The target is the BspA-like surface antigen of Trichomonas vaginalis.

Target sequence: MSSLSSLNYTDIIESCYSEDGKNLTKVNDTSPHLRISAKCELIQDKCFYQLNSLISFSFEDNPNLTIIGKESFYFCTKLSIINLSICNKLTKISNSAFYNCEEVTEILLPKGLIEINVAAFRYNIKLDHITIPASVEKIESQAFDTCFELTYVIFEEGSNLTSLERTAFYYTNIFFVSNSRKSRICSWLGIFK

Starting minibinder sequence: NPIKERVKKKIKEERNIARELWQFADDELAKSGEYADLLRKAIDENVARMRRLHELEKEVDAQ

A model of the two together, with the target as the first chain:
């Protein structure tokens, strides 16, 4: 049993959502473990901006989330895990969404994710591995820049990746890139140096 | 260990300063090409500082 499965999550109160429940606008609740409504389709820009009390978040079953907004978890310095695995409708993680989440050691990305935007996971200095879902088409500038421990990157078989910006993995410790048949990715990351 | 915690706090503060300086230089580089070589040197130096501070934090944690 993982320690996260035993946690007592606090439901984010209804007033933090738009009237139709679709937009989570701003959270100031200092509870360390917060649960996001399945109705939520958008985590708005800066929703959890600098919420330094947040250790983990979860979703009600069958979440409708489609977009995580710009800087939404910017500088959540106690956040330990980013688990989006059940967010089957999530297509976009926007600019700097998880910028400087310096305690994060694990990121679970959902099937169906299309875009990882500029600096989305920049300065996640403790992240040491990640799997990029086959659905991801675009990884933008600085997406994993300065993830100092990031060593092991898996591109799922059948990857749809068509755009990998040059700086996406700058200042990482990449040693292993699995399932990449594109020498361009390996050459760009400097693995053959 | 209250000394260990104070040292870690100072390390994190210094790392944040390096990140802010790096971010400043990176933002200026994106605005124009003026002083590009100097701005790149500032970026590289502050990334190196962040990496050294990260490694020092790991050493403190190992005590």
């Amino acid at each position: 049993m993982s320690s996260l499965s035993s946690l007592n999550y606090t439901d984010i109160i209804e007033s933090c959502y738009s009237e139709d429940g679709k937009n989570l606008t701003k959270v100031n609740d200092t509870s360390p473990h917060l649960r996001i409504s399945a109705k939520c389709e958008l985590i708005q820009d800066k929703c959890f901006y600098q919420l330094n009390s947040l250790i983990s978040f979860s979703f009600e079953d069958n979440p409708n989330l489609t977009i995580i907004g710009k800087e939404s978890f910017y500088f959540c310095t106690k956040l330990s895990i980013i688990n989006l695995s059940i967010c089957n409708k999530l297509t976009k993680i926007s600019n700097s969404a998880f910028y400087n989440c310096e305690e994060v050691t694990e990121i679970l990305l959902p099937k169906g994710l299309i875009e990882i935007n500029v600096a989305a996971f920049r300065y996640n200095i403790k992240l040491d591995h990640i799997t990029i879902p086959a659905s991801v088409e675009k990884i933008e500038s600085q997406a994993f820049d300065t993830c100092f421990e990031l060593t092991y990157v898996i591109f799922e078989e059948g990857s749809n990746l068509t755009s990998l910006e040059r700086t996406a993995f700058y200042y990482t410790n990449i040693f292993f890139v699995s399932n990449s048949r594109k020498s361009r990715i390996c050459s760009w990351l400097g693995i053959f140096k | 260990n209250p000394i260990k915690e104070r040292v870690k706090k100072k390390i994190k503060e210094e790392r944040n300063i390096a990140r802010e300086l790096w971010q400043f230089a990176d933002d200026e580089l994106a605005k124009s090409g003026e002083y590009a070589d100097l701005l790149r040197k500032a970026i590289d130096e502050n990334v190196a500082r962040m990496r050294r501070l990260h490694e020092l934090e790991k050493e403190v944690d190992a005590q």

All structures and binding effects here are computational predictions, and none has been measured.

## Design 1: positions 26 and 51

Consider changing the binder's D to H at position 26 and R to I at position 51, which is predicted to worsen binding. In the parent, here the starting design, D26 on helix 1 forms a salt bridge with target R122 and a hydrogen bond with target Q142. On helix 2, R51 lies against target F148. Histidine gives up the negative charge and isoleucine has less reach, so either could be costly. The variant has no reliable pose to show which, and the parent stays.

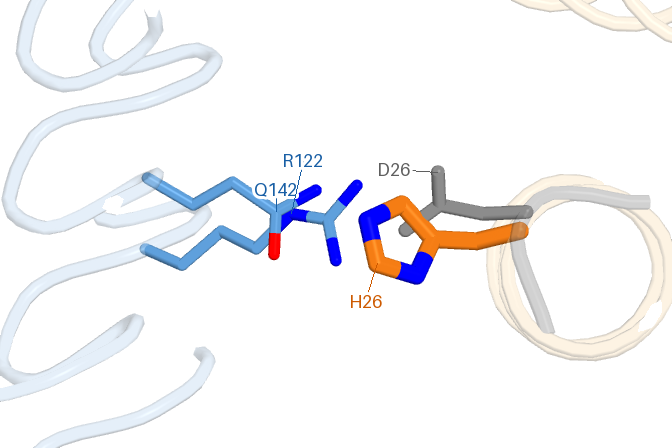
D to H at position 26, overlaid on the parent's pose near target R122 and Q142, with the old side chain gray, the new one orange and target residues blue. These views use one predicted model apiece and draw its polar contacts as dashes; some don't hold up in repeat predictions, and the text doesn't count them.

## Design 2: positions 15 and 19

Relative to the parent, R to I at position 15 with R to Y at position 19 makes the predicted interaction weaker. On helix 1, R15 pairs with target E102 and rests on target I125, while R19 lies across target F75 and Y123. Isoleucine cannot replace that salt bridge, and tyrosine may be too rigid for the aromatic patch, but the variant's placement is too uncertain to confirm either idea.

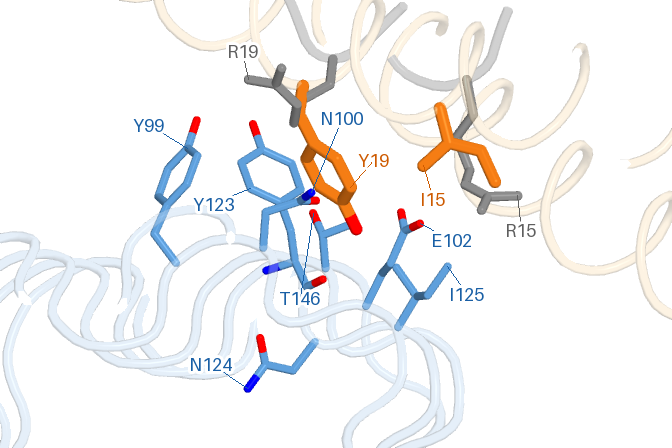
R to I at position 15 and R to Y at position 19, overlaid on the parent's pose near target E102, Y123 and I125.

## Design 3: positions 16 and 55

The variant with N to D at position 16 and E to R at position 55, set against the parent, is a weaker predicted binder. Binder N16 only grazes target F75, N100 and E102, and an aspartate there might repel E102. Binder E55 sits near the similarly charged target E149, so arginine looks helpful on paper. No dependable pose emerges, and the two effects cannot be separated.

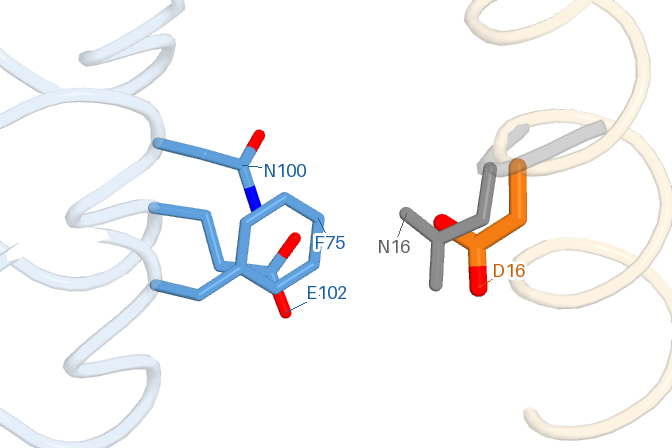
N to D at position 16, beside target F75, N100 and E102.

## Design 4: positions 19 and 40

Consider R to M at position 19 with R to Q at position 40, which is predicted to improve binding. M19 keeps the arginine's contacts with target F75 and Y123 and adds target N100. A flexible, uncharged side chain plausibly suits this largely aromatic surface. Position 40, on helix 2, goes from no lasting contact to brushing target Y171.

Elsewhere, binder R15 gains a hydrogen bond to target Y123, and binder R51 gains one to the backbone of Y171. Binder W22 loses touch with Y171, and binder Q23 loses its hydrogen bond to target R122. Neither change can take sole credit, and both pass into the new parent.

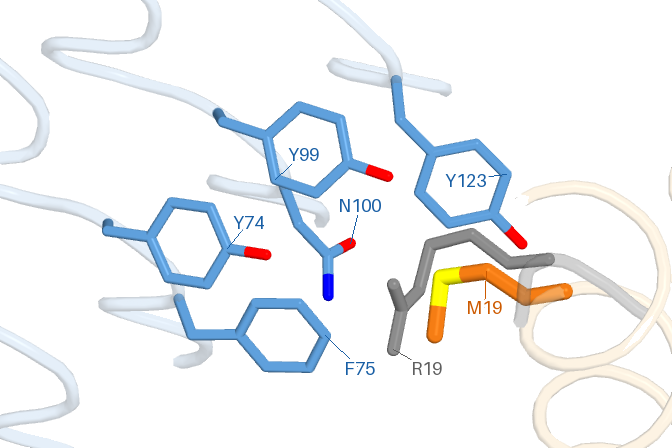
R to M at position 19, among target F75, N100 and Y123.

## Design 5: positions 19 and 54

Relative to the new parent, M to R at position 19 with H to Y at position 54 makes the modelled interaction much weaker, leaving no trustworthy pose. The first change restores the original arginine at the aromatic patch. The second removes H54 on helix 2, which nestles against target I125, F148 and E149 and hydrogen-bonds to E149. The starting design holds a pose with R19, so suspicion falls on the larger tyrosine, though it is not tested alone.

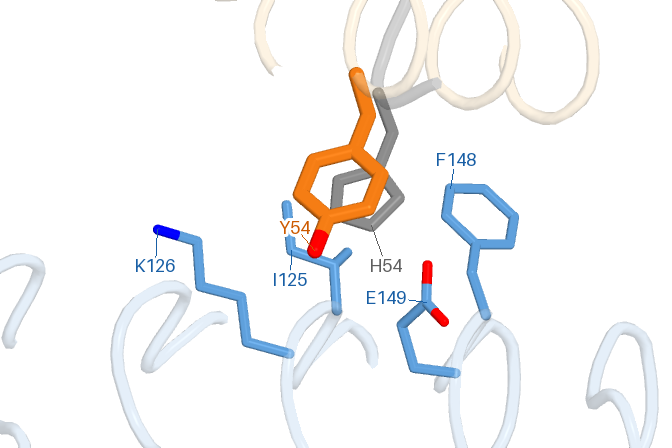
H to Y at position 54, beside target I125, K126, F148 and E149.

## Design 6: positions 51 and 54

The variant with R to G at position 51 and H to Q at position 54 is predicted to bind far more weakly than the parent. Glycine removes the side chain that covers target F148 and reaches the backbone of target Y171, and it also tends to destabilize helices. Glutamine can hydrogen-bond but lacks the ring that H54 lays against target I125 and F148. With the pose unresolved, these remain inferences.

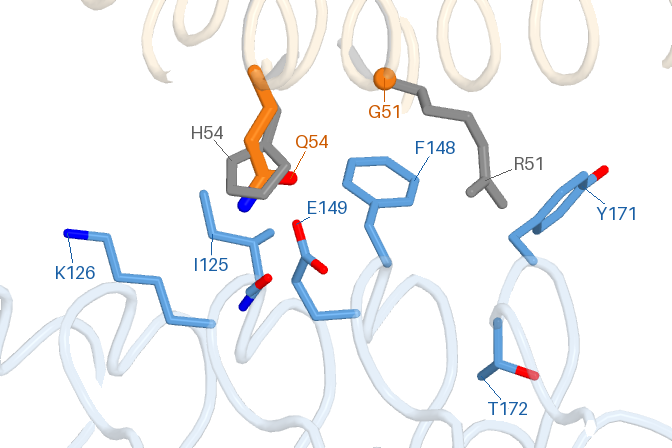
R to G at position 51 and H to Q at position 54, overlaid on the parent's pose near target I125, F148, E149 and Y171.

## Design 7: positions 23 and 51

Consider Q to M at position 23 with R to W at position 51, which is expected to worsen binding sharply. On helix 1, Q23 leans on target Y99 and hydrogen-bonds to it, a polar role that methionine fills poorly. Tryptophan could in principle stack on target F148, but it has neither the flexibility nor the charge of R51. The variant cannot be placed with confidence.

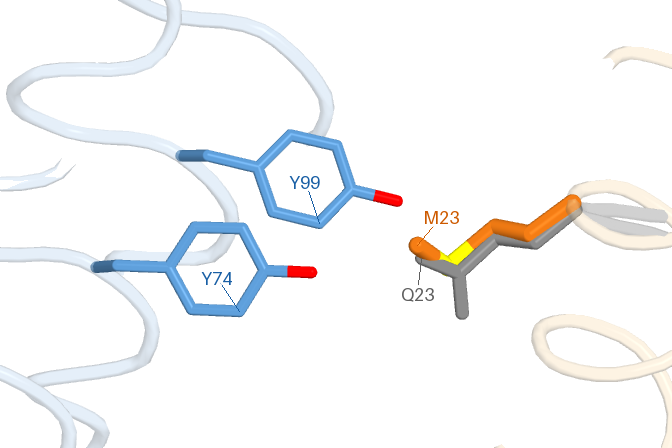
Q to M at position 23, overlaid on the parent's pose near target Y74 and Y99.

## Design 8: position 51

Relative to the parent, R to Y at position 51 alone makes the predicted interaction much weaker, with no settled pose. Here the loss belongs to a single change. Together with the isoleucine, glycine and tryptophan variants, it suggests that covering target F148 is only part of the job. Arginine's length, charge and ability to reach the backbone of target Y171 may all matter.

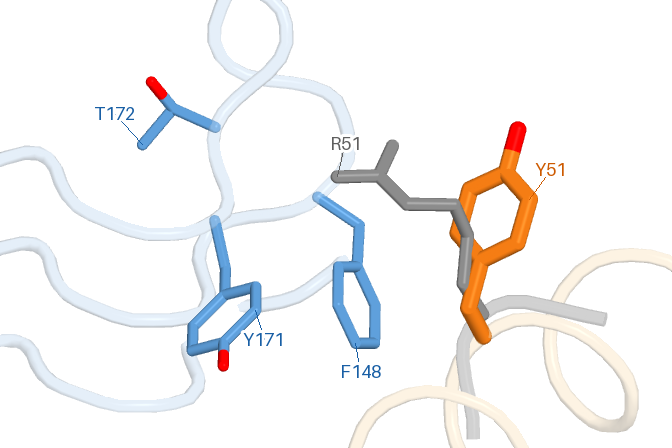
R to Y at position 51, beside target F148, Y171 and T172.

## Design 9: positions 23 and 26

The variant with Q to V at position 23 and D to N at position 26, set against the parent, is a far weaker predicted binder. Valine's side chain cannot hydrogen-bond to target Y99 as Q23 does. Asparagine keeps the shape of D26 but loses the charge that pairs with target R122. Either loss could explain why the model finds no convincing arrangement.

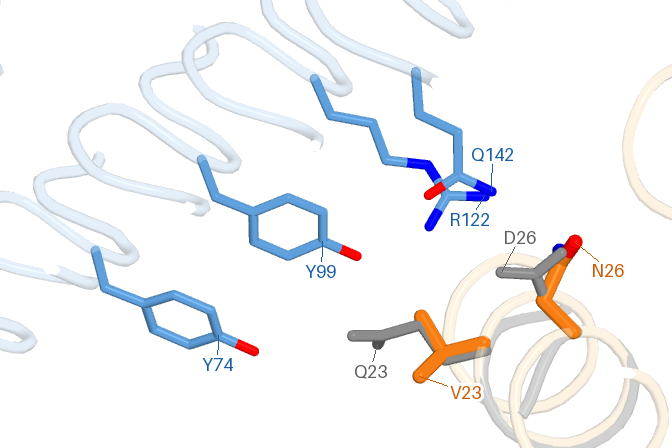
Q to V at position 23 and D to N at position 26, overlaid on the parent's pose near target Y99, R122 and Q142.

## Design 10: position 15

Consider R to Q at position 15, which is predicted to worsen binding greatly. The parent's R15 makes a salt bridge with target E102 and a hydrogen bond with target Y123, whereas glutamine is shorter and neutral. The variant's pose is uncertain, but this result and the earlier isoleucine both fit a need for a long, positive side chain here.

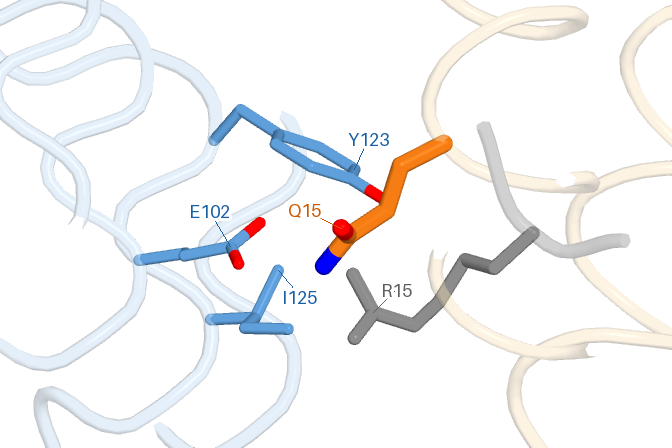
R to Q at position 15, overlaid on the parent's pose near target E102, Y123 and I125.

## Design 11: position 26

Relative to the parent, D to T at position 26 makes the computed interaction much weaker and leaves the docking in doubt. Threonine cannot form aspartate's salt bridge with target R122, and its branched side chain is less at home in a helix. The histidine and asparagine variants also remove the negative charge, which makes charge the likelier common cause.

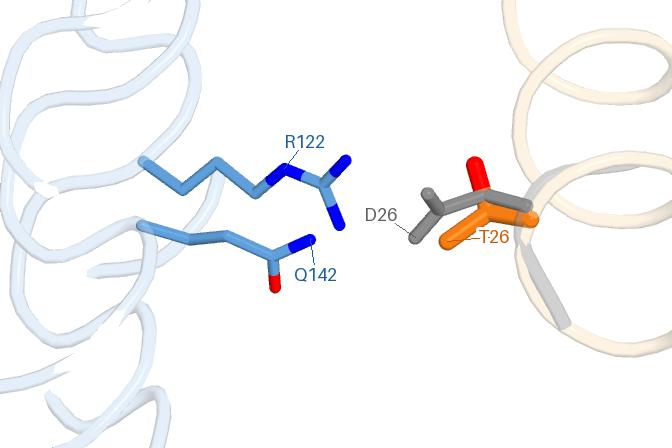
D to T at position 26, overlaid on the parent's pose near target R122 and Q142.

## Design 12: position 22

The variant with W to R at position 22, set against the parent, is a far stronger predicted binder. On helix 1, W22 rests against target R122, Y123 and T146. R22 instead forms a salt bridge with target D145, hydrogen-bonds to Y123 and T146, and lies against target Y171. These polar partners apparently outweigh the nearby positive charge of R122: a site that accommodates a large ring may still be better served by a charge.

Binder Q40 also gains a hydrogen bond to Y171, while binder R15 loses its bond to Y123 and binder Q23 lets go of target Y99. This design becomes the parent.

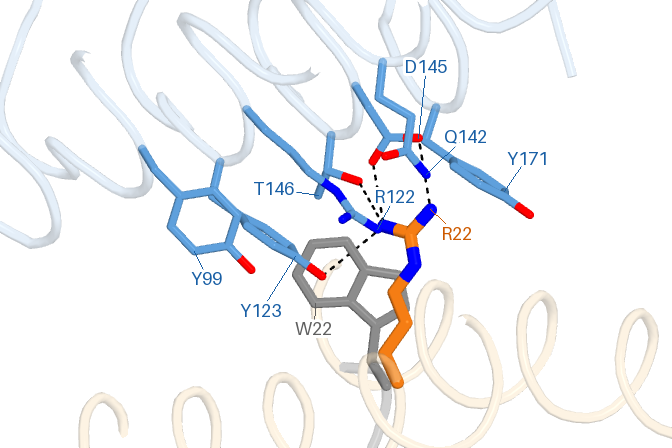
W to R at position 22, among target R122, Y123, D145, T146 and Y171.

## Design 13: positions 42 and 50

Consider A to I at position 42 with M to L at position 50, which leaves predicted binding about the same. Both are on helix 2, and position 42 has no persistent target contact with either residue. M50 touches target Y123 and F148, while the shorter L50 keeps only F148. Binder R15 picks up a hydrogen bond to target N100. Position 50 seems to tolerate this hydrophobic swap, but neither change is kept.

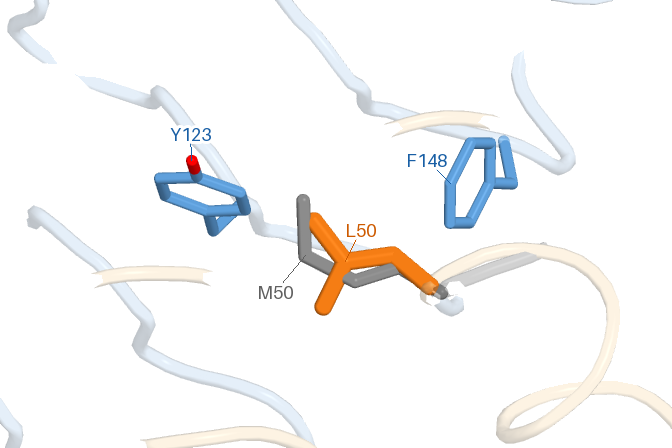
M to L at position 50, beside target Y123 and F148.

## Design 14: positions 22 and 54

Relative to the parent, R to Q at position 22 with H to R at position 54 makes the predicted interaction much weaker. Q22 merely skims target R122 and Y123, giving up arginine's salt bridge to target D145 and its hydrogen bonds. R54 still touches target I125 and F148 and forms a salt bridge with target E149, but it also presses against the positive target K126. The losses at position 22 probably matter, and repulsion at position 54 may add to them.

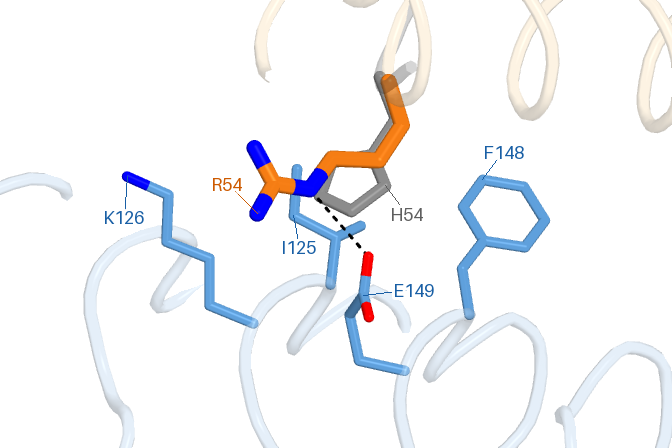
H to R at position 54, beside target I125, K126, F148 and E149.

## Design 15: positions 26 and 44

The variant with D to S at position 26 and D to E at position 44 is expected to bind far more weakly than the parent, and it lacks a credible pose. Serine again removes the charge facing target R122. On helix 2, D44 hydrogen-bonds to target Y171, and the longer glutamate might misalign that bond, although the serine could be enough to account for the result.

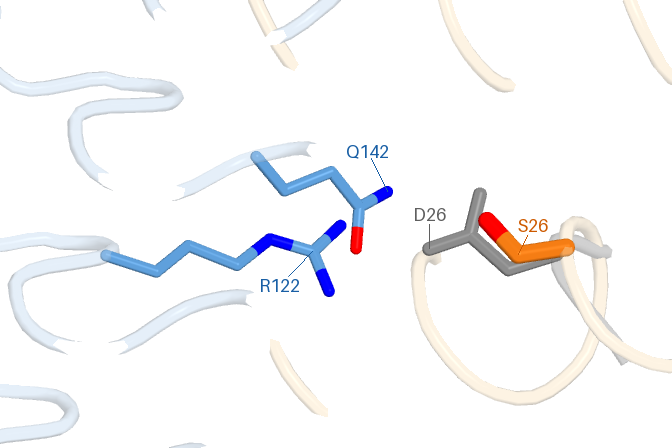
D to S at position 26, overlaid on the parent's pose near target R122 and Q142.

## Design 16: positions 19 and 54

Consider M to N at position 19 with H to F at position 54, which is predicted to worsen binding severely. Asparagine is shorter and more polar than the methionine spanning target F75, N100 and Y123. Phenylalanine keeps a ring but cannot make histidine's hydrogen bond to target E149. The model gives no firm pose, so the cause may lie at either site.

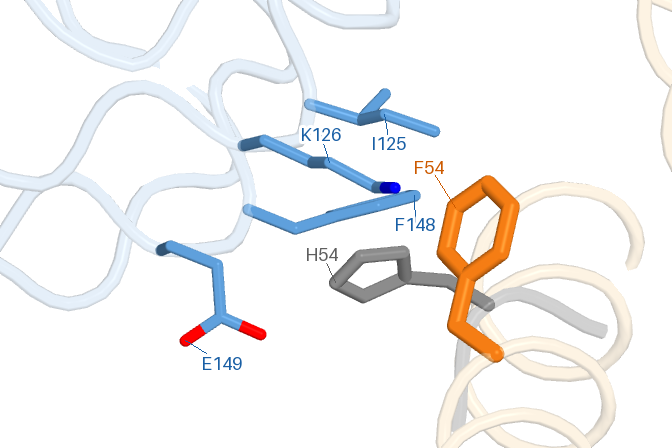
H to F at position 54, overlaid on the parent's pose near target I125, K126, F148 and E149.

## Design 17: positions 23 and 26

Relative to the parent, Q to E at position 23 with D to E at position 26 makes the predicted interaction stronger. Q23 has only faint contact with target Y99 and R122. E23 hydrogen-bonds to Y99 and target Y123, sits against the latter, and forms a salt bridge with R122. E26 preserves the aspartate's bridge to R122, so that arginine is now met by acids at both positions.

Binder E57 gains a salt bridge with target K126, while binder R22 and Q40 lose their hydrogen bonds to target Y123 and Y171, respectively. The new contacts point toward E23, but neither change is tested alone. Both are kept.

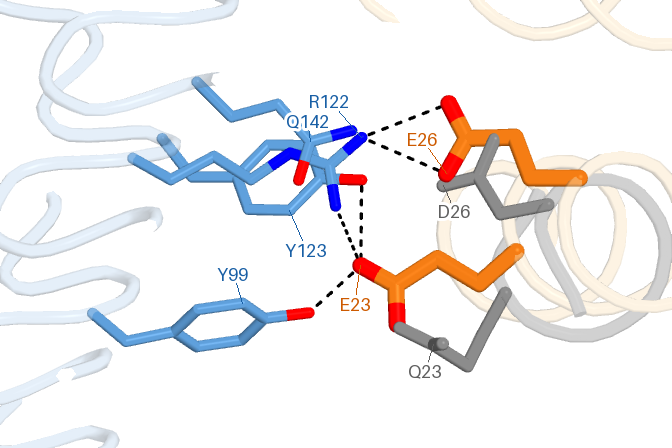
Q to E at position 23 and D to E at position 26, beside target Y99, R122, Y123 and Q142.

## What the target asks of a binder

Design 17 is the best overall, with a confidently modelled interface and far stronger predicted binding than the start. It carries M19, R22, E23, E26 and Q40.

Final sequence: NPIKERVKKKIKEERNIAMELREFAEDELAKSGEYADLLQKAIDENVARMRRLHELEKEVDAQ

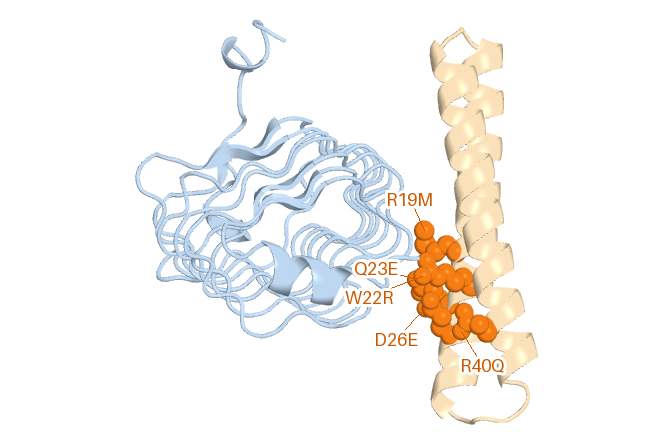
The final complex, with the target pale blue, the binder pale orange and the side chains that differ from the start as orange spheres.

On helix 1, the predictions favor charges matched to the target's loops: arginine at position 15 for target E102, arginine at 22 for target D145, and acids at 23 and 26 for target R122. Among these, a flexible methionine at 19 covers target F75 and Y123.

On helix 2, they favor keeping R51 against target F148, and H54, whose compact ring combines packing with a hydrogen bond to target E149, although its replacements are only tested alongside other changes. Binder V47 and a hydrophobic residue at 50 also cover F148, and D44 bonds to target Y171. Binder K12, E57 and K58, never varied, add salt bridges to target E102, K126 and E149, respectively.

The predictions argue against neutral residues at positions 15 and 26, against giving up arginine at 22, and against an aromatic ring in place of R51. Although this site is rich in aromatic residues, no design that adds a ring is predicted to bind better, and the largest predicted gain comes from trading one for a well-placed charge.